# Side-chain changes in a minibinder against a Streptomyces peptidase A2 domain protein

An aspartate in an Asp-Thr-Gly motif, the signature of aspartic peptidases, marks the binding site on this Streptomyces peptidase A2 domain-containing protein. The site also includes hydrophobic strands, loops and several arginines.

Target sequence: MVGDRDDPSASRTSPGAARDVPLRVIERDGRTLAFVPVSIEGRGPFSFALDTGASTSVVGEEVADRVGLERTGERRSVSGIIGTGEVPVARVDRWEVGEIRLDPGEVTVIDLGPPRGSRGIQGLLGSDVLSDFGSITVDYDDGTLTLPAT

Starting binder, 91 residues: GPNAIPLSPFLSAIIYMRRVMNVLASLPKDEYSELEVLEELMERFEREVEELLERAESEETRERIREFRSFAEFLLDLLREEIEEEERRRQ

Modelled complex:
């Protein structure tokens, strides 16, 4: 006899099934940016840029404050073209890309500046999050990000 | 330090655009045109990038600086377009 016990604490529970996420694509002079809707703690959606080359995902400071993200007290050292610094780390318990649930985890919080119209950047979704899906497909012509089931 | 996590060229460009947006937000708009100030900031940006390229010690670093420039120029162009649209709506 097998019980009906659900074990949601299993580490192998995956977010979402394979589905399409709407992209907003901005193209200019051979350069392309893609933005996806991200909801955090029931708020949003917020406009996040995709950067599969980035090792860390970022929530903009204004967004983190608006949704009340808990800072862990940890700070991460970062280094870039424009200098070095330390940035706060926050925990995200509930968030989605489109309607696809993302695993809970940690993000960095960085001041991305005031929003400006529809072109504001409210966060950045990097490989630290996207690698959990394995392969991802970006269709710039159709405006779709496809995430596989895992 | 050697243990710092590298920021991507794209994230670096976003942070640079934040600095530009903060300057524009601080302007007394009765006295300054945002578009004119943005153009001055974009010219300064290009000079700063050339200096970074001249001082780079490896081709890898130069390529990262070029990618940063490409993203920053793209983001600054988008910002210019937004400001132009806002000005049209006010007229």
């Amino acid at each position: 006899m097998v019980g009906d016990r659900d074990d949601p604490s299993a580490s192998r529970t995956s977010p979402g099934a394979a589905r399409d996420v709407p992209l907003r694509v901005i193209e200019r002079d051979g350069r392309t940016l893609a933005f996806v809707p991200v909801s955090i703690e029931g708020r949003g959606p917020f406009s996040f840029a995709l950067d599969t080359g980035a090792s860390t995902s970022v929530v903009g400071e204004e967004v983190a404050d608006r949704v009340g993200l808990e800072r862990t007290g940890e700070r991460r050292s970062v280094s870039g073209i424009i200098g070095t610094g330390e940035v706060p780390v926050a925990r995200v318990d509930r968030w989605e890309v489109g309607e696809i649930r993302l695993d809970p985890g940690e993000v960095t919080v960085i001041d991305l500046g005031p929003p400006r119209g529809s072109r504001g950047i409210q966060g950045l979704l990097g490989s630290d999050v996207l690698s959990d899906f394995g392969s991802i497909t970006v269709d710039y012509d159709d405006g779709t990000l496809t995430l596989p089931a895992t | 330090g050697p243990n710092a996590i590298p920021l991507s060229p794209f994230l670096s460009a976003i942070i640079y655009m934040r600095r530009v947006m903060n300057v524009l937000a601080s302007l007394p708009k009765d006295e300054y045109s945002e578009l004119e100030v943005l153009e001055e900031l974009m010219e300064r940006f290009e000079r700063e990038v050339e200096e970074l390229l001249e001082r780079a010690e490896s081709e890898e670093t130069r390529e990262r600086i070029r990618e940063f420039r490409s993203f920053a120029e793209f983001l600054l162009d988008l910002l210019r377009e937004e400001i132009e649209e806002e000005e049209r709506r006010r007229q």

The binder meets the target mainly through its N-terminal loop and helices 1 and 3. All structures and outcomes here are computed rather than measured, so real binding may differ. Each mutant is compared with the template, the best design so far. Changes always refer to binder residues.

1. What happens with p.Ser8Lys/p.Ile65Phe/p.Glu86His? Loop residue Ser8 hydrogen-bonds to target Asp51 and touches Ala54, while in helix 3, Ile65 meets target Ile81 and Glu86 pairs with target Arg116. The modelled interaction gets much weaker, and the template stays. Lys8 bonds instead to the target's Gly53 backbone, Phe65 still meets Ile81, and His86 has no stable partner. Losing the Asp51 bond or the salt bridge may be responsible, but no change is tested alone.

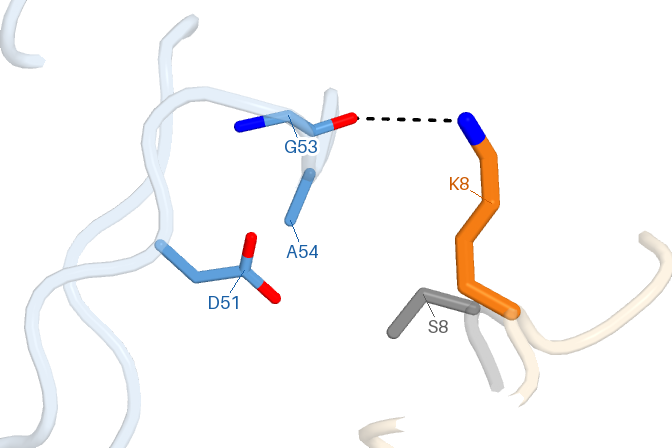
Position 8 in p.Ser8Lys, with the old side chain gray, the new one orange, and target Asp51, Gly53 and Ala54 blue. Each close-up shows one of several predicted models, with close polar atoms joined by dashes; the text counts only contacts that most of the models share.

2. How does p.Phe10Arg/p.Ile14Arg/p.Leu78Phe fare? In helix 1, Phe10 contacts target Leu33, Ala49, Asp51 and Leu124, and Ile14 contacts target Leu112 and Ile121. Leu78, in helix 3, meets target Ile26 and Arg119. The mutant comes out behind in the prediction and is dropped. Arg10 retains only Asp51, Arg14 adds a bond to the Leu112 backbone, and Phe78 loses Ile26. Placing charges against hydrophobic surface is a plausible cost, though Phe78 may contribute.

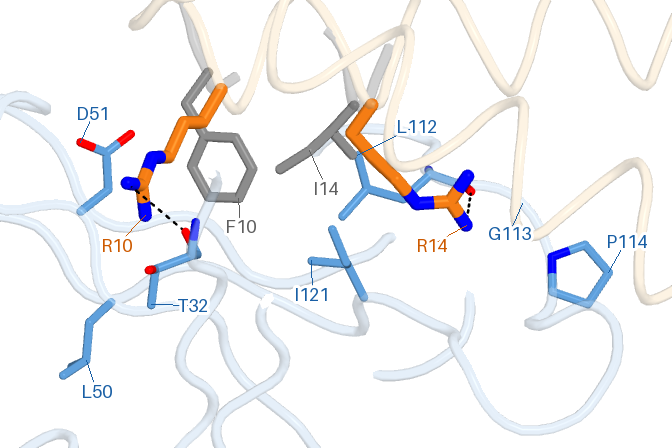
The changes p.Phe10Arg/p.Ile14Arg near target Asp51, Leu112 and Ile121.

3. What does p.Leu79Val do to a helix 3 residue resting against target Arg116? It is predicted to be tolerated, with no gain, so the template stays. Val79 has no lasting target contact, suggesting that the leucine's contact matters little.

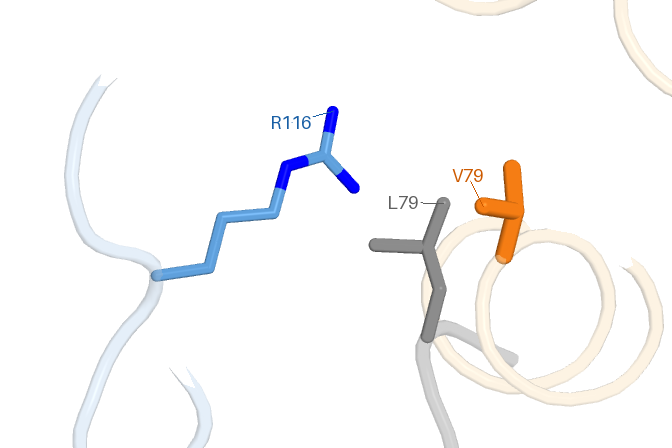
The change p.Leu79Val beside target Arg116.

4. What follows from p.Ile15Asn, where helix 1 lies against target Ile82 and Ile110? By the model, this mutant is less likely to bind, and it is set aside. Asn15 only grazes Ile82, and binder Leu11 also loses Ile110. A polar amide probably suits these hydrophobic side chains poorly.

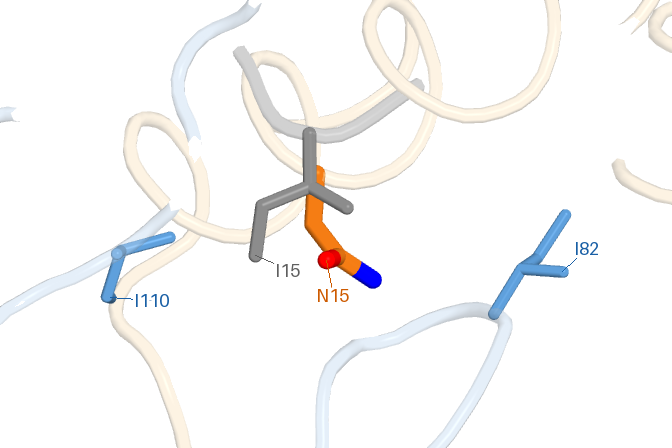
The change p.Ile15Asn with target Ile82 and Ile110.

5. What is the effect of p.Met21Val/p.Phe71Tyr/p.Glu82Gly? Met21 in helix 1 touches target Pro114. In helix 3, Phe71 meets target Leu33, while Glu82 contacts target Arg116 and Gly117 and pairs with Arg119. The prediction comes out level, and the template stays. Val21 loses its contact, Tyr71 keeps Leu33, and Gly82 merely brushes Gly117. Binder Glu81, which also pairs with Arg119, may cover for the lost salt bridge.

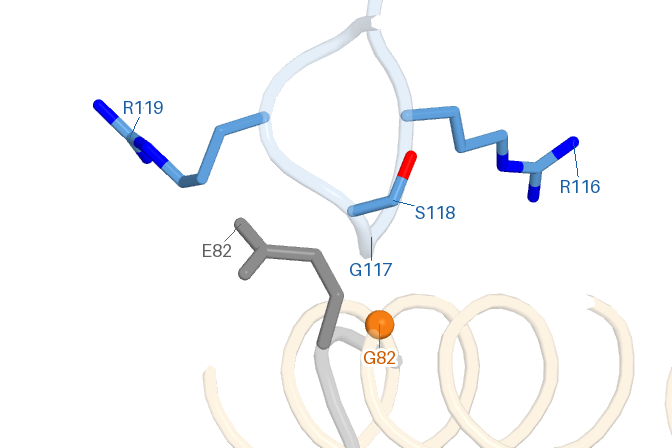
The change p.Glu82Gly beside target Arg116 through Arg119.

6. How about p.Phe10Leu, replacing the helix 1 ring that contacts target Leu33, Ala49, Asp51 and Leu124? This is predicted to be advantageous, and the mutant becomes the template. Leu10 keeps Leu33 and Asp51 but gives up the others. The contacts alone do not explain the gain, although a smaller hydrophobic side chain may fit more comfortably beside the aspartate.

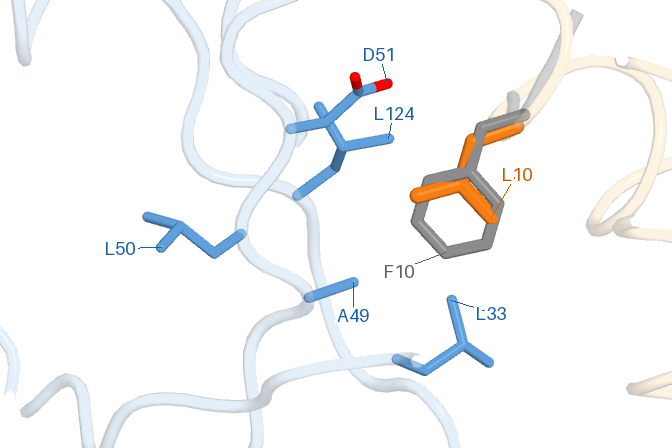
The change p.Phe10Leu among target Leu33, Ala49, Asp51 and Leu124.

7. Does p.Leu52Tyr matter, at a helix 2 position that skims target Ile81? The modelled interaction is about as strong as before, so the template stays. Tyr52 makes fuller contact with Ile81, apparently too peripheral an addition to count.

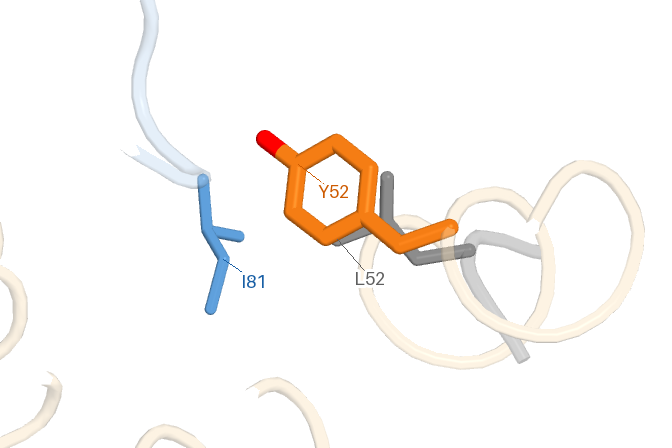
The change p.Leu52Tyr next to target Ile81.

8. What comes of p.Leu7Asn/p.Leu10Met/p.Ser12Tyr? Loop residue Leu7 lies along target Val78, Ser79 and Gly80, bonding backbone to backbone with Ser79. In helix 1, Leu10 meets target Leu33 and Asp51, and Ser12 meets target Ile82. The combination is predicted to be severely damaging and is dropped. Asn7 makes only faint contacts, Met10 adds target Leu124, and Tyr12 takes over Leu7's former partners. Binder residues 5 and 7 both lose their backbone bonds to Ser79. Disrupted strand pairing is a likely cause, though no single change can be blamed.

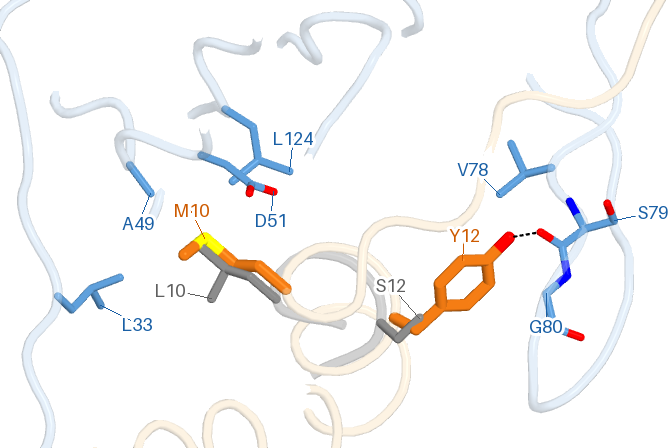
The changes p.Leu10Met/p.Ser12Tyr with target Leu33, Asp51, Val78 through Gly80, and Leu124.

9. Where does p.Gly1Asn/p.Met17Lys/p.Ser70Glu land? Terminal Gly1 brushes target Ser77, Met17 in helix 1 has no stable partner, and Ser70 in helix 3 grazes target Arg31. The mutant comes out ahead in the prediction and becomes the template. Asn1 and Glu70 keep those light contacts, and Lys17 just reaches target Arg119. Such small differences leave the gain unexplained.

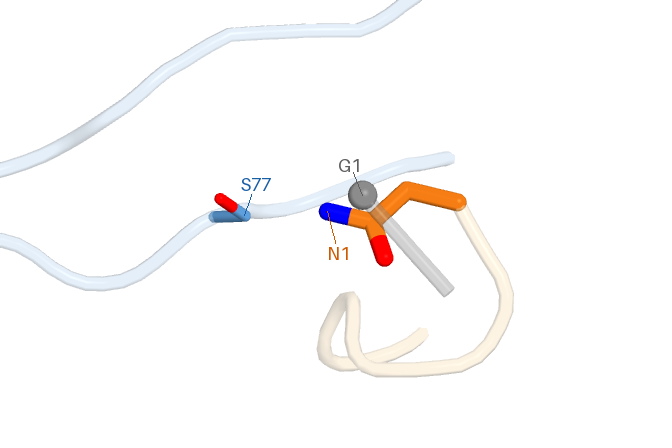
The change p.Gly1Asn near target Ser77.

10. What if p.Glu70Ser restores serine where the glutamate lightly touches target Arg31? Predicted binding hardly moves, and the template keeps Glu70. Ser70 hydrogen-bonds to Arg31. The previous gain therefore probably owes more to Asn1, Lys17 or both.

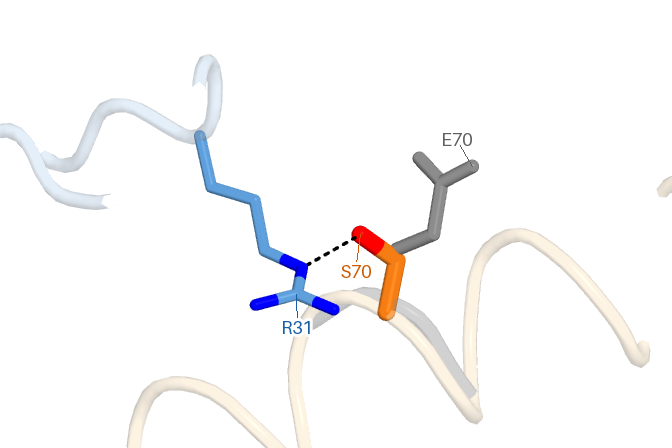
The change p.Glu70Ser beside target Arg31.

11. How does p.Ala4Thr affect the loop where it meets target Ser77 and Val78? The mutant is about as likely to bind, by the model, and is not kept. Thr4 also reaches target Ser79, which seems to add little.

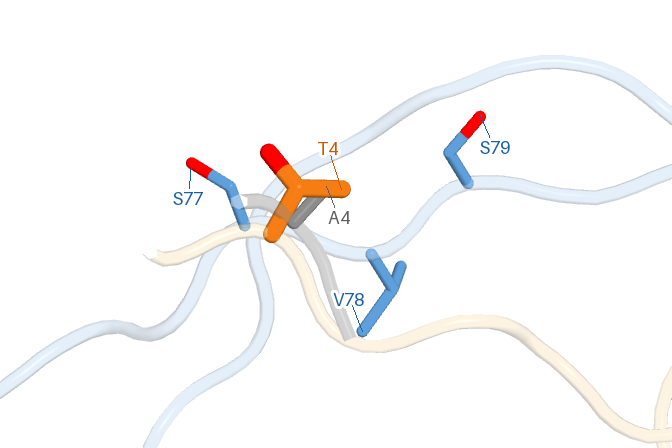
The change p.Ala4Thr along target Ser77, Val78 and Ser79.

12. What about p.Pro6Ser, at a loop residue in glancing contact with target Ser55 and Ser79? It is predicted to be tolerated, leaving the template as it is. Ser6 makes the same faint contacts, so proline's rigidity appears unnecessary here.

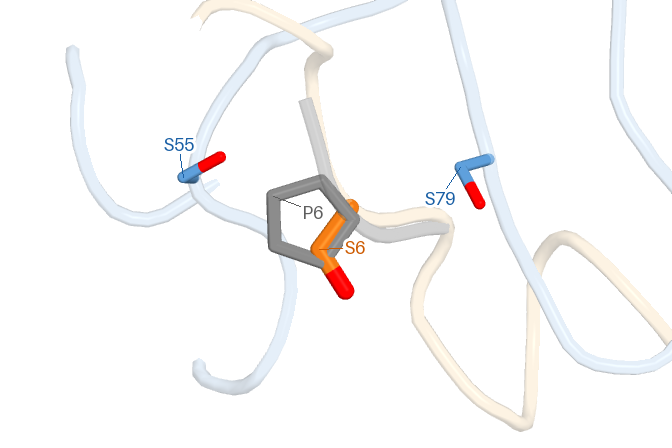
The change p.Pro6Ser with target Ser55 and Ser79.

13. What results from p.Arg18Val? This helix 1 arginine forms a salt bridge with target Asp111 and lies against Leu112 and Gly113. The mutant ties in the prediction, and the template stays. Val18 still touches Asp111 and Leu112, while binder Ile14 gains target Leu124 and binder Met21 gains target Pro114. Either the salt bridge is worth little, or shifts elsewhere offset its loss.

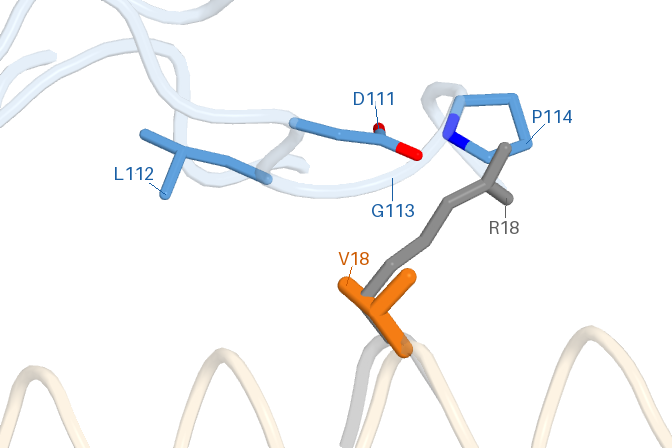
The change p.Arg18Val beside target Asp111 through Pro114.

14. How does p.Glu85Gln play out, given this helix 3 glutamate's salt bridge to target Arg119? The modelled interaction holds steady, and the template is unchanged. Neutral Gln85 has no lasting contact. Other nearby binder glutamates probably make this bridge redundant.

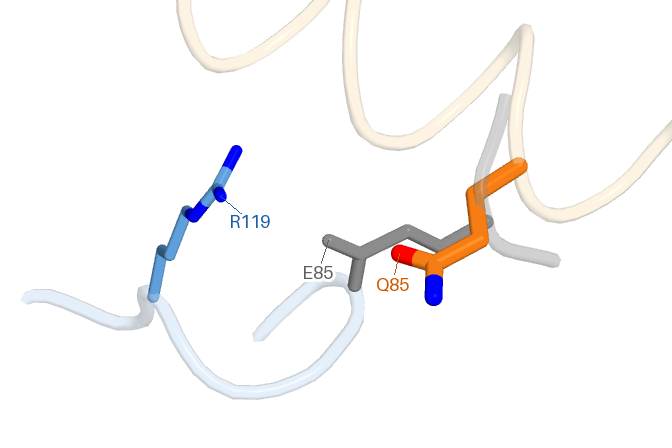
The change p.Glu85Gln near target Arg119.

15. What does p.Phe74Met do where a helix 3 ring covers target Ile26, Glu27, Arg28, Arg31, Thr32 and Leu33? The prediction shows no real difference, so Phe74 stays. Met74 reaches all but Thr32, suggesting that a flexible hydrophobic side chain can stand in for the ring.

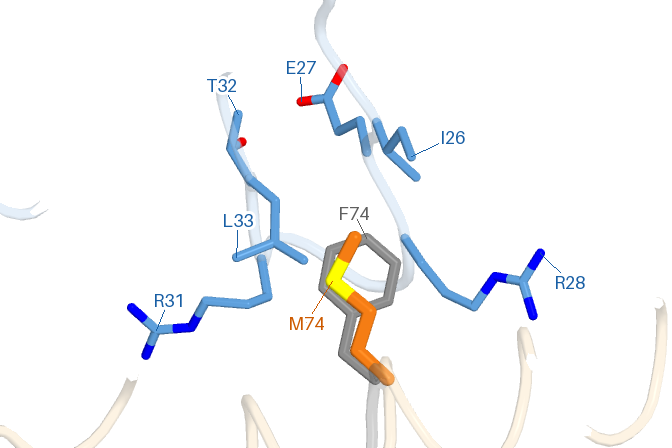
The change p.Phe74Met against target Ile26 through Arg28 and Arg31 through Leu33.

16. Does anything shift with p.Asp77Glu, which lengthens a helix 3 acid paired with target Arg31? The change is predicted to be tolerated but is not carried forward. Glu77 has no stable partner, so this salt bridge also appears dispensable.

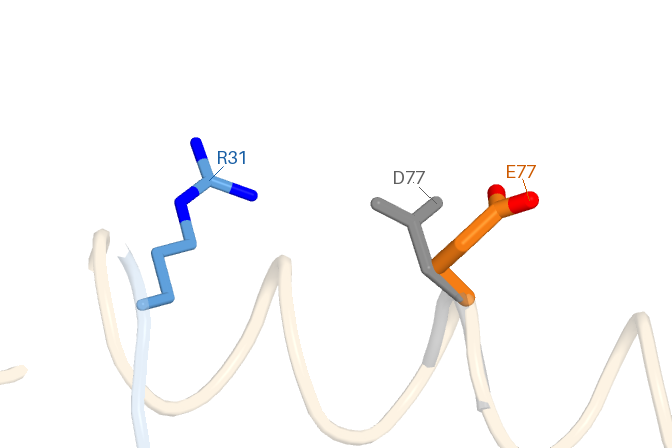
The change p.Asp77Glu near target Arg31.

17. What happens with p.Arg18Gly, removing the helix 1 side chain that pairs with target Asp111 and contacts Leu112 and Gly113? The modelled interaction gets stronger, and the mutant becomes the template. Gly18 only skims Leu112 and Gly113, but binder Asn22 now hydrogen-bonds to Asp111 and binder Met21 meets target Pro114. Valine removes the charge without a gain, so the benefit may come from extra room for the target loop to settle against the helix.

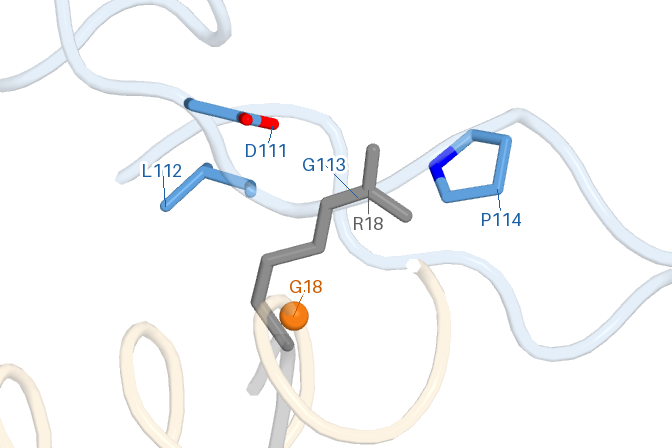
The change p.Arg18Gly beside target Asp111 through Pro114.

The best design overall carries p.Gly1Asn/p.Phe10Leu/p.Met17Lys/p.Arg18Gly/p.Ser70Glu. It comes out far ahead of the start in the prediction, with a confidently modelled interface.

Final sequence: NPNAIPLSPLLSAIIYKGRVMNVLASLPKDEYSELEVLEELMERFEREVEELLERAESEETRERIREFREFAEFLLDLLREEIEEEERRRQ

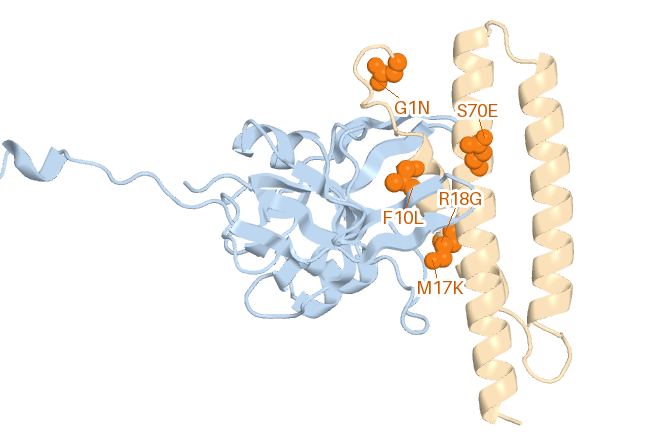
The final complex, with the target pale blue, the binder pale orange, and side chains that differ from the start as orange spheres.

The predictions favor a binder whose loop pairs its backbone with target Ser77 and Ser79 through Ile5 and Leu7, with a small hydrogen-bonding Ser8 at target Asp51. In helix 1, they favor leucine over phenylalanine at position 10, hydrophobic Ile15 against target Ile82 and Ile110, and glycine at position 18. Binder Leu11 and Ile14 complete this hydrophobic face, though neither is tested alone.

In helix 3, either phenylalanine or methionine at position 74 covers the target strands around Ile26 and Leu33. The binder's acids face target arginines, but the individual salt bridges from positions 77, 82 and 85 look expendable. The predictions argue against polar asparagine at position 15. On the less certain evidence of combined changes, they also argue against long, positively charged side chains at positions 8, 10 and 14, and against anything that pulls the binder loop off its partner strand.